The target is a dTTP/UTP pyrophosphatase from Oscillospiraceae.

Target sequence: MELILASGSPRRRQLLELYIKDFTVCASDFDEKAVQADTPEQLVEALARGKCLAVAGDHPDCLVVGSDTVVEVDGQVLGKPQDAEDAKRMLRALSGRTHAVHTGVCVSGGGRTESFVDSCKVRFFPLDEEEIERYTATAEPYDKAGAYAIQGRAALWLDRLEGDYYTIMGLPISRTARLIASFLAEKGGKR

Starting nanobody, numbered sequentially along the chain: QVQLQESGGGLVQAGGSLRLSCAASGTIELVEKSGWYRQAPGKERELVASISADGSEFYADSVKGRFTISRDNAKNTVYLQMNSLKPEDTAVYYCAVYGLDPFWGFIGQTYWGQGTQVTVSS

The two are predicted to dock like this:
Amino acid sequence: MELILASGSPRRRQLLELYIKDFTVCASDFDEKAVQADTPEQLVEALARGKCLAVAGDHPDCLVVGSDTVVEVDGQVLGKPQDAEDAKRMLRALSGRTHAVHTGVCVSGGGRTESFVDSCKVRFFPLDEEEIERYTATAEPYDKAGAYAIQGRAALWLDRLEGDYYTIMGLPISRTARLIASFLAEKGGKR
Amino acid sequence: QVQLQESGGGLVQAGGSLRLSCAASGTIELVEKSGWYRQAPGKERELVASISADGSEFYADSVKGRFTISRDNAKNTVYLQMNSLKPEDTAVYYCAVYGLDPFWGFIGQTYWGQGTQVTVSS
Repeated sequence: MELILASGSPRRRQLLELYIKDFTVCASDFDEKAVQADTPEQLVEALARGKCLAVAGDHPDCLVVGSDTVVEVDGQVLGKPQDAEDAKRMLRALSGRTHAVHTGVCVSGGGRTESFVDSCKVRFFPLDEEEIERYTATAEPYDKAGAYAIQGRAALWLDRLEGDYYTIMGLPISRTARLIASFLAEKGGKR
Repeated sequence: QVQLQESGGGLVQAGGSLRLSCAASGTIELVEKSGWYRQAPGKERELVASISADGSEFYADSVKGRFTISRDNAKNTVYLQMNSLKPEDTAVYYCAVYGLDPFWGFIGQTYWGQGTQVTVSS
């Protein structure tokens, strides 16, 4: 059974390569803006399932993995910043506080679909305005939920995290690999 | 090694247009985003525009509506279309590509071009 990653994210590709090198990348045009949910966790799982199933529909003989990631503070989802002032607003909201990063994962194949959500709590040191100005002057924040990339310069702001670091990067690879293995074990009769 | 080569700069009258190109000579395995920065004399380098792997675009307020970034993946080239140019757009423009190193994995690396001069006369 051929494996497909239903994501165009270079980071998710790199993370999946830690487990399996032989897979195809096939991003879908699934309409993410049409998805509604009551909680950030429900939203991110629905988005992961949507991306996964959109690709699986075109590849019925394949194992498909989809994923989505959101940043949340006080129940509010932070999307990608619209401009530099929006990025500064988001970073000020995260400054000196604990926020959550939620990543949904969905695997589909062989008539089976399973999904989960993994969450990581992230605490930032207080950020001064000069740090925020310097960071938002780079390209780093503008394609990231919450206006930051933890594996980049925002690593300097990390006080503490509780959970899986790779959830922040966009794919909780250890749990994802175990889920994929359970699908492969059904096919081959191995554990 | 990756080398970025900018082209398309030059002298233009206010109100005119230029199209900058940035071609990569070499392999950047996992390009996350590409962008254009500029540096005017006596000023710090500033981000002008960027485009990410998922197609998301960002523009500095000073260029919104006048500049358009785009990417041709087949040619491994990033473009900046600059319309309605003003004298304050005069600067050296630098191409930047942000890629994940296949060996280093999760640590991104920025590759810079040598720069191309854009001069807008009044």

Every structure and effect described here is a computed prediction, and none rests on a binding measurement.

## Variant 1

What does W104L, in the binder's CDR3, do to the starting design?

Predicted affinity stays about level. Neither tryptophan nor leucine holds a lasting contact with the target here, although binder Phe106 newly meets target Gln14. The starting sequence remains the working design.

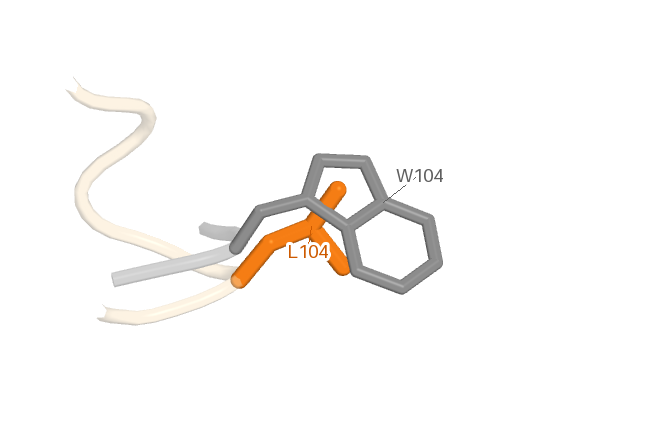
W104L, with no target residue near enough to draw; close-ups show old side chains in gray, new ones in orange and target residues in blue. Dashes in these pictures mark polar contacts in a single prediction; a bond that most other predictions lack is treated as absent in the text.

## Variant 2

What happens when D54E lengthens an acidic side chain in CDR2?

Predicted affinity rises. Asp54 forms a salt bridge with target Lys80, whereas Glu54 lies against the target's Gly8 and Ser9 and hydrogen-bonds to the Ser9 backbone. The extra methylene probably brings that loop within reach. D54E enters the working design.

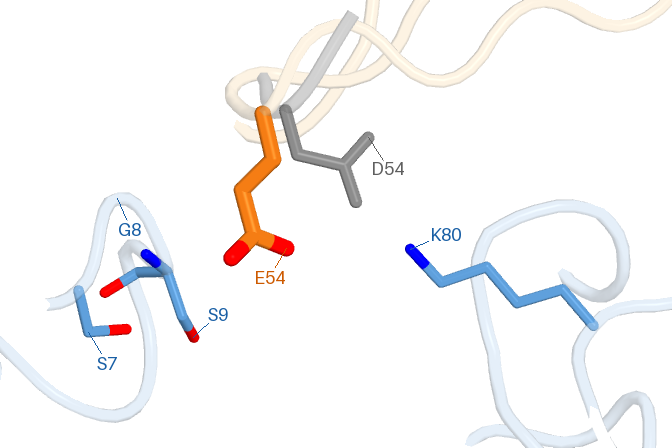
D54E beside target Ser7, Gly8, Ser9 and Lys80.

## Variant 3

Does adding a hydroxyl through F58Y, in CDR2, matter?

Predicted binding hardly changes. Both rings rest on target Asp83 and Tyr142, so the hydroxyl appears to add little. Binder Phe106 picks up target Gln151, but the working design keeps Phe58.

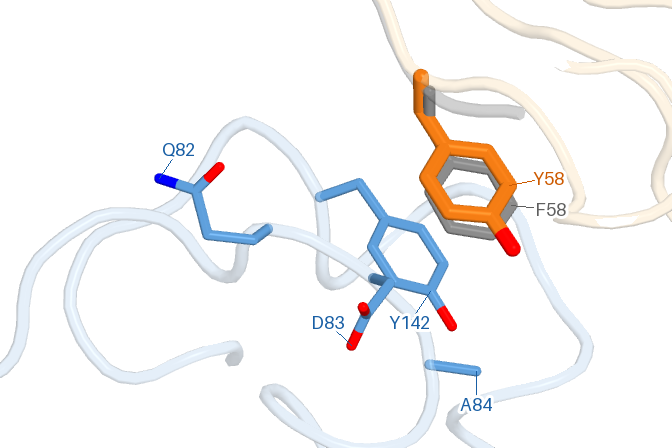
F58Y with target Asp83, Ala84 and Tyr142.

## Variant 4

How does L30D/F58L, spanning CDR1 and CDR2, fare?

Predicted affinity falls sharply, and the binder can no longer be placed reliably. In the working design, Leu30 touches target Arg13 and Gln14, while Phe58 covers target Asp83 and Tyr142. Either the new charge or the missing ring could be responsible. Neither mutation is kept.

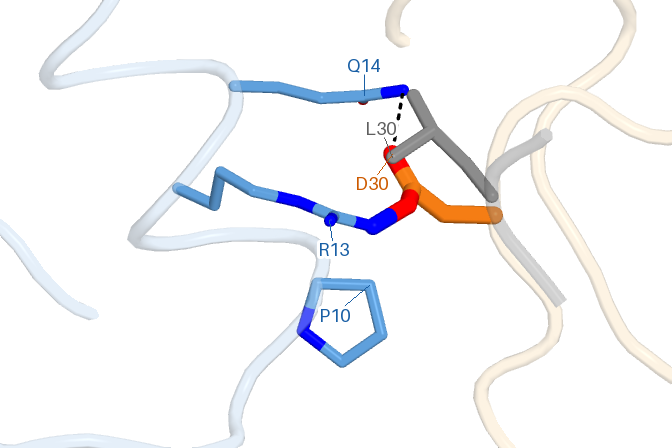
L30D near target Pro10, Arg13 and Gln14.

## Variant 5

What follows from S56G in CDR2 together with F106L in CDR3?

The pair leaves predicted affinity much the same. Gly56 gives up serine's hydrogen bond to target Lys80 and its contact with target Asp143. Leu106 retains phenylalanine's contacts with the target's Leu15, Tyr166 and Met169 and adds Gln14, suggesting that this hydrophobic patch needs no aromatic partner. The working design is unchanged.

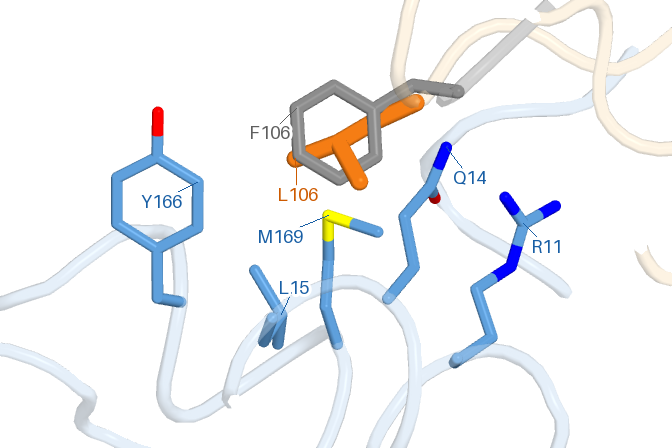
F106L among target Gln14, Leu15, Tyr166 and Met169.

## Variant 6

What is the effect of S52K in CDR2 with D101Q in CDR3?

This variant is predicted to weaken binding greatly, and its binding position is uncertain. Binder Ser52 sits against target Asp143, while binder Asp101 only grazes target Gln14. Lysine may be too long for serine's space despite the acid nearby, though D101Q could contribute. Both are dropped.

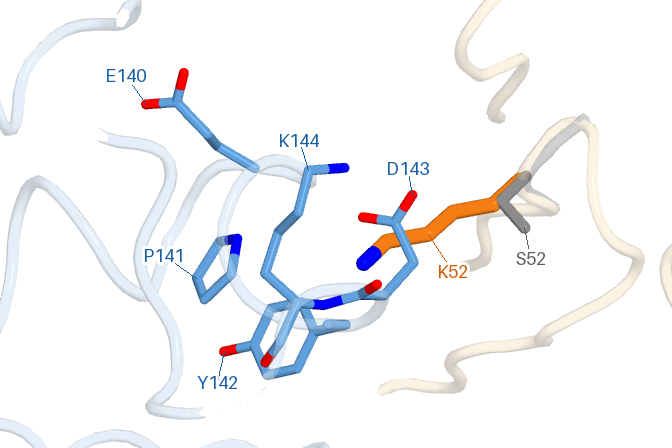
S52K overlaid on the earlier design's pose, near target Tyr142, Asp143 and Lys144.

## Variant 7

What does E32T do in CDR1?

Predicted affinity falls steeply, leaving no dependable model of the complex. Binder Glu32 forms salt bridges with target Arg11 and Lys144, which apparently outweigh its closeness to the like-charged target Asp143. Short, neutral threonine can supply neither bridge. Glu32 stays.

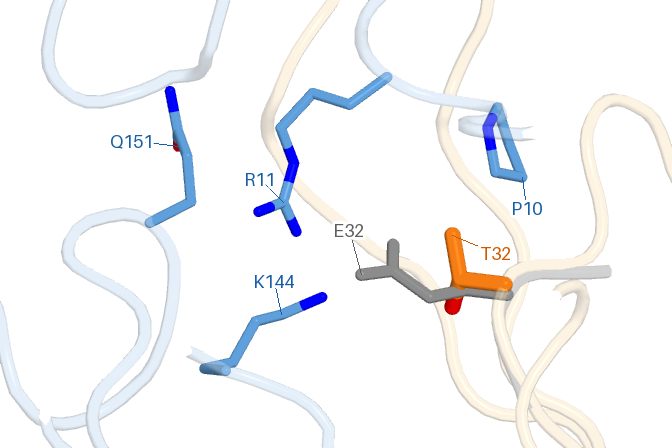
E32T with target Pro10, Arg11 and Lys144.

## Variant 8

How does the binder respond to S52R/F106I?

Predicted binding is far weaker, with no trustworthy placement. The mutations replace the small serine beside target Asp143 and the ring on target Leu15, Tyr166 and Met169. A second long, basic residue at binder position 52 again suggests crowding, but branched isoleucine may also fit poorly. Neither is retained.

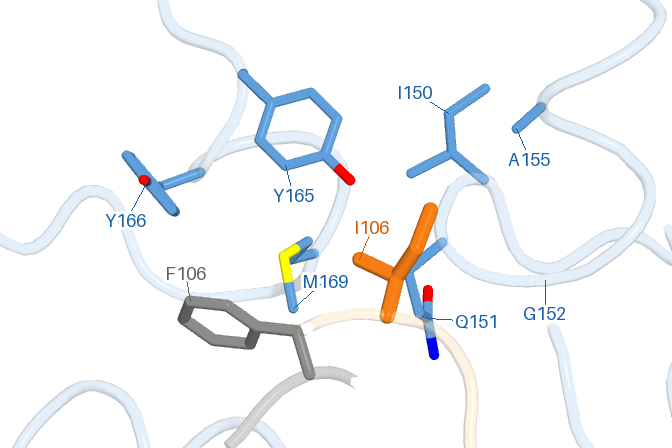
F106I overlaid on the earlier design's pose, near target Gln151, Tyr166 and Met169.

## Variant 9

What comes of combining F58M with the CDR3 mutation G105S?

A large fall in affinity is predicted, and the binding arrangement is unresolved. Methionine removes the ring against target Asp83 and Tyr142, and serine replaces a glycine whose backbone hydrogen-bonds to target Gln14. Both variants lacking a ring at binder position 58 fare badly, though each carries a second mutation. The working design stands.

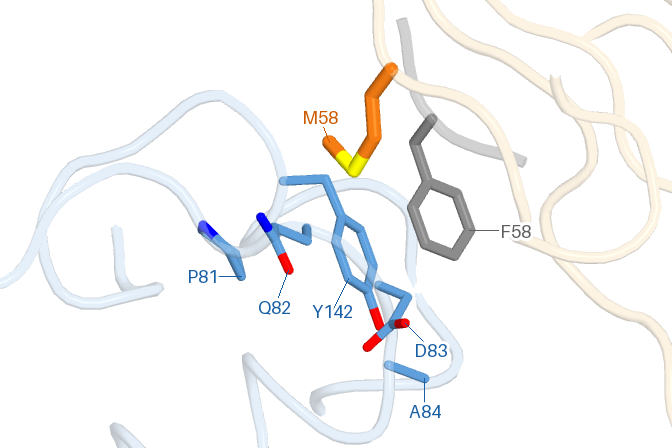
F58M beside target Asp83, Ala84 and Tyr142.

## Variant 10

How does E32M, with a side chain about as long as glutamate's, compare?

It is predicted to weaken binding severely, again without a reliable pose. Methionine has the reach but cannot form salt bridges with target Arg11 and Lys144. Together with E32T, this points to charge as the requirement, and Glu32 is kept.

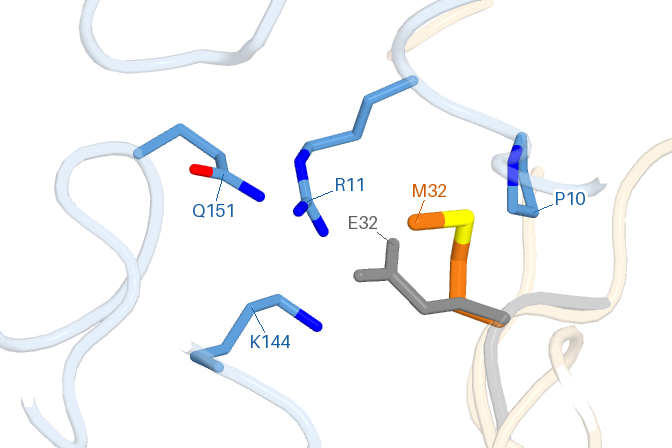
E32M overlaid on the earlier design's pose, near target Arg11 and Lys144.

## Variant 11

What happens with E54T in CDR2?

Predicted affinity drops heavily, and the binder's placement becomes uncertain. Glu54 contacts target Gly8 and hydrogen-bonds to the backbone of target Ser9. Threonine lacks both its reach and the charge that let aspartate pair with target Lys80, which may explain the loss. Glu54 remains.

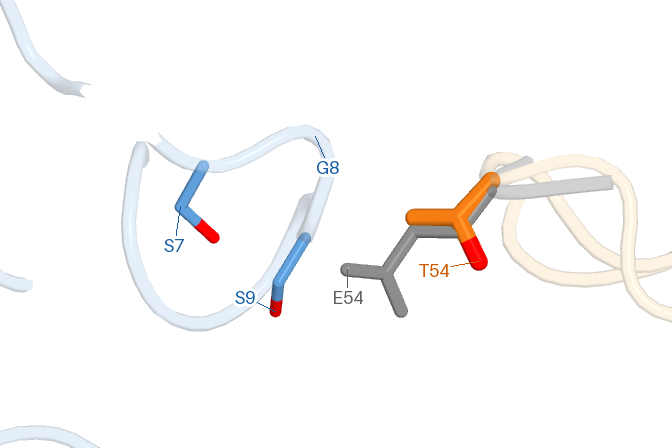
E54T overlaid on the earlier design's pose, beside target Ser7, Gly8 and Ser9.

## Variant 12

What does removing a CDR3 side chain through F106G do?

The mutation is predicted to strengthen binding. Gly106 leaves the target's Leu15, Tyr166 and Met169 and merely brushes its Gln151, but binder Trp104 now settles onto target Gln14, Leu15 and Met169. Glycine's flexibility plausibly lets the loop present a different hydrophobic residue to the patch. F106G joins the working design.

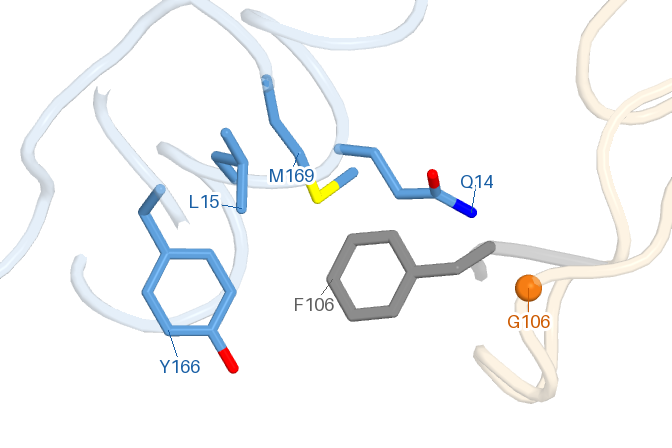
F106G with target Gln14, Leu15, Tyr166 and Met169.

## Variant 13

How does K33Y in CDR1 with Y98N in CDR3 perform?

Predicted affinity rises. Binder Lys33 hydrogen-bonds to the backbone of target Ala139 and Glu140 and pairs with target Asp143, but lies near the positive target Lys144. Tyr33 instead rests on Ala139 and Glu140 without that repulsion. Binder position 98 has no lasting contact before or after.

Elsewhere, binder Glu29 pairs with target Arg13, and binder Leu47 gains target Ala137 and Thr138. Binder Glu32 loses its bridge to target Lys144 and its closeness to Asp143, and binder Ser56 its bond to target Lys80. The credit cannot be divided between the mutations, and both are carried forward.

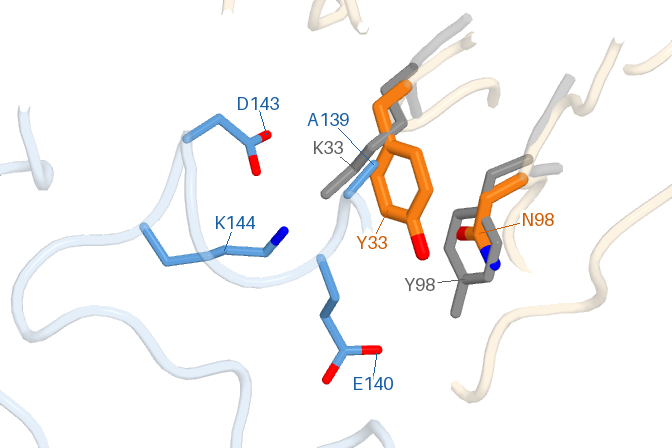
K33Y/Y98N with target Ala139, Glu140, Asp143 and Lys144.

## Variant 14

What results from S56D/G105L?

The pair is predicted to strengthen binding. Binder Ser56 by now only skims target Lys80, whereas Asp56 forms a salt bridge with it and touches target Asp143. Binder Gly105 has slight contact with target Gln14, while Leu105 covers the target's Gln14, Leu15, Tyr166 and Met169. Either gain could account for the result. Both mutations enter the working design.

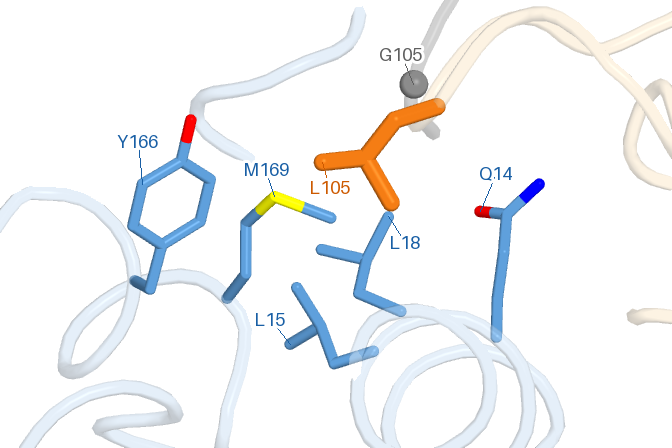
G105L among target Gln14, Leu15, Leu18, Tyr166 and Met169.

## Variant 15

Does S50G, in CDR2, make a difference?

Predicted affinity falls. Serine's light contact with target Ala139 disappears, as do contacts from binder Leu30 to target Pro10, binder Asp56 to target Asp143, and the binder's Gly106 backbone to target Gln14. These scattered losses suggest that Ser50 helps position the binder, and it is kept.

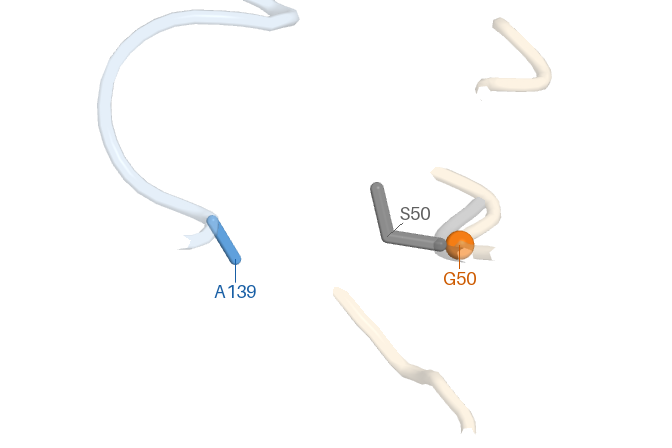
S50G beside target Ala139.

## Variant 16

What does L30N do in CDR1?

Little changes in predicted affinity. Leu30 lies against target Pro10, Arg13 and Gln14, while Asn30 only brushes target Pro10, Arg13 and Glu17. The position seems to tolerate a neutral polar residue, but the working design retains leucine.

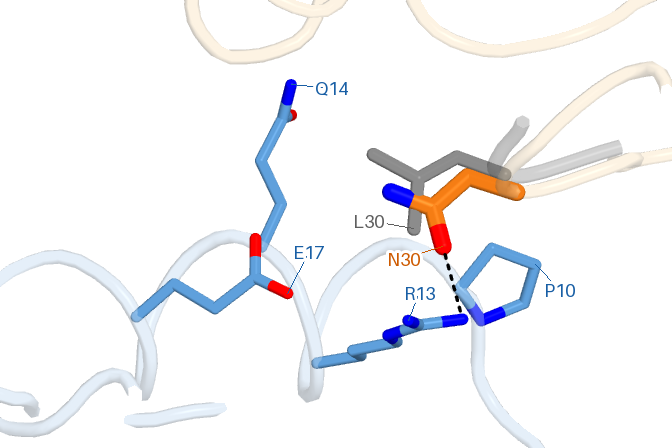
L30N with target Pro10, Arg13, Gln14 and Glu17.

## Variant 17

How does L100V/F103V in CDR3 fare?

Weaker binding is predicted. Leu100 nestles against target Pro10, Arg11 and Gln14, but the shorter valine only grazes Pro10 and Gln14. Binder position 103 has no lasting contact either way. Binder Tyr37 gains a hydrogen bond to the target's Ala139 backbone, while binder Leu30 loses target Pro10 and binder Lys64 loses its salt bridge to target Asp83. Neither mutation is adopted.

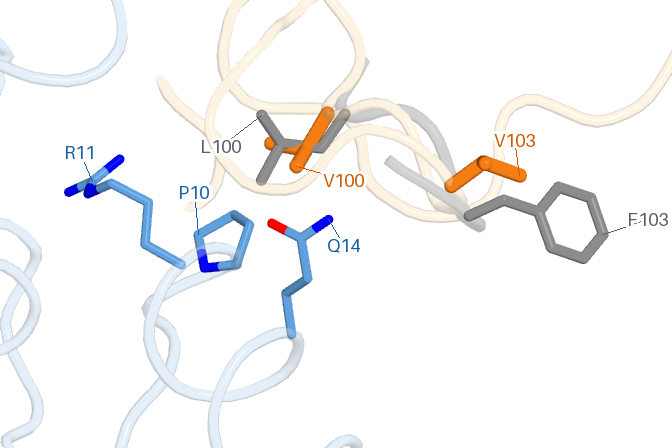
L100V/F103V near target Pro10, Arg11 and Gln14.

## Variant 18

What about L30N/L100V?

Predicted affinity falls. Asn30 trades leucine's nonpolar contacts for a hydrogen bond to target Arg13, and Val100 keeps just a faint contact with target Gln14. Since L30N alone makes little difference, the shortened side chain at binder position 100 is the likelier cause. The working design stays as it is.

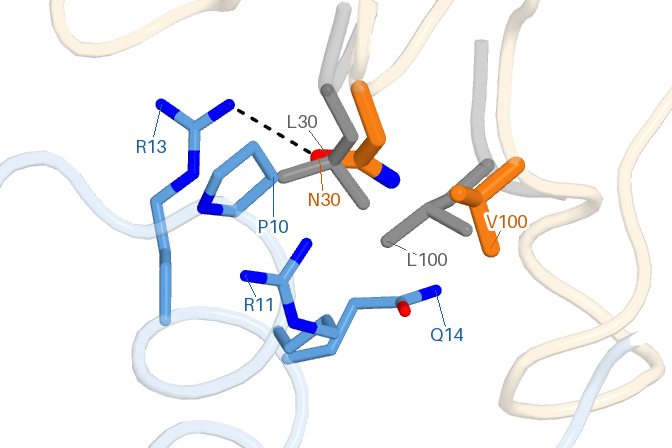
L30N/L100V with target Pro10, Arg11, Arg13 and Gln14.

## The final design and what the target favors

The best design carries K33Y/D54E/S56D/Y98N/G105L/F106G. It is predicted to bind far more strongly than the start, with a confidently modelled interface.

Final sequence: QVQLQESGGGLVQAGGSLRLSCAASGTIELVEYSGWYRQAPGKERELVASISAEGDEFYADSVKGRFTISRDNAKNTVYLQMNSLKPEDTAVYYCAVNGLDPFWLGIGQTYWGQGTQVTVSS

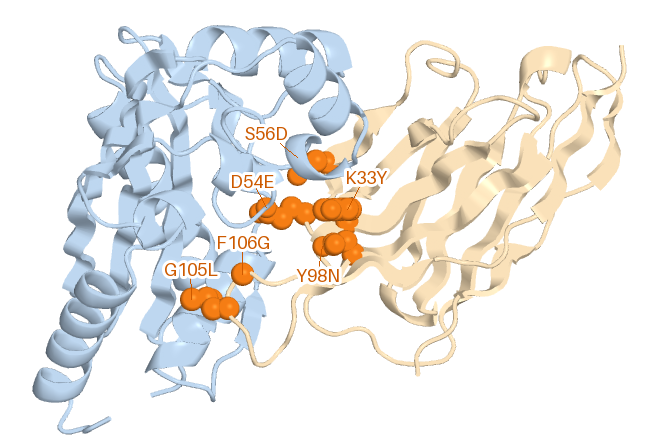
The final complex, with the target pale blue, the binder pale orange and side chains that differ from the start as orange spheres.

The predictions favor acidic binder residues facing the target's basic ones. In the final model, Glu32 bridges target Arg11 and Lys144, while Glu54 and Asp56 pair with target Lys80. Glu54 also reaches target Gly8 and Ser9.

They also favor hydrophobic cover on the target's Leu15, Tyr166 and Met169, supplied by binder Leu105 next to a flexible Gly106. Binder Leu100 suits the surface around target Pro10, Arg11 and Gln14. An aromatic ring at binder position 58 suits target Asp83 and Tyr142, and binder Tyr33 fits against target Ala139 and Glu140, although neither ring's contribution is isolated. Binder position 30 accepts leucine or asparagine.

The predictions argue against neutral replacements for binder Glu32 or Glu54, and against glycine at position 50. With less certainty, because the mutations come in pairs, they also disfavor valine at 100, long basic side chains at 52, aspartate at 30 and loss of the ring at 58.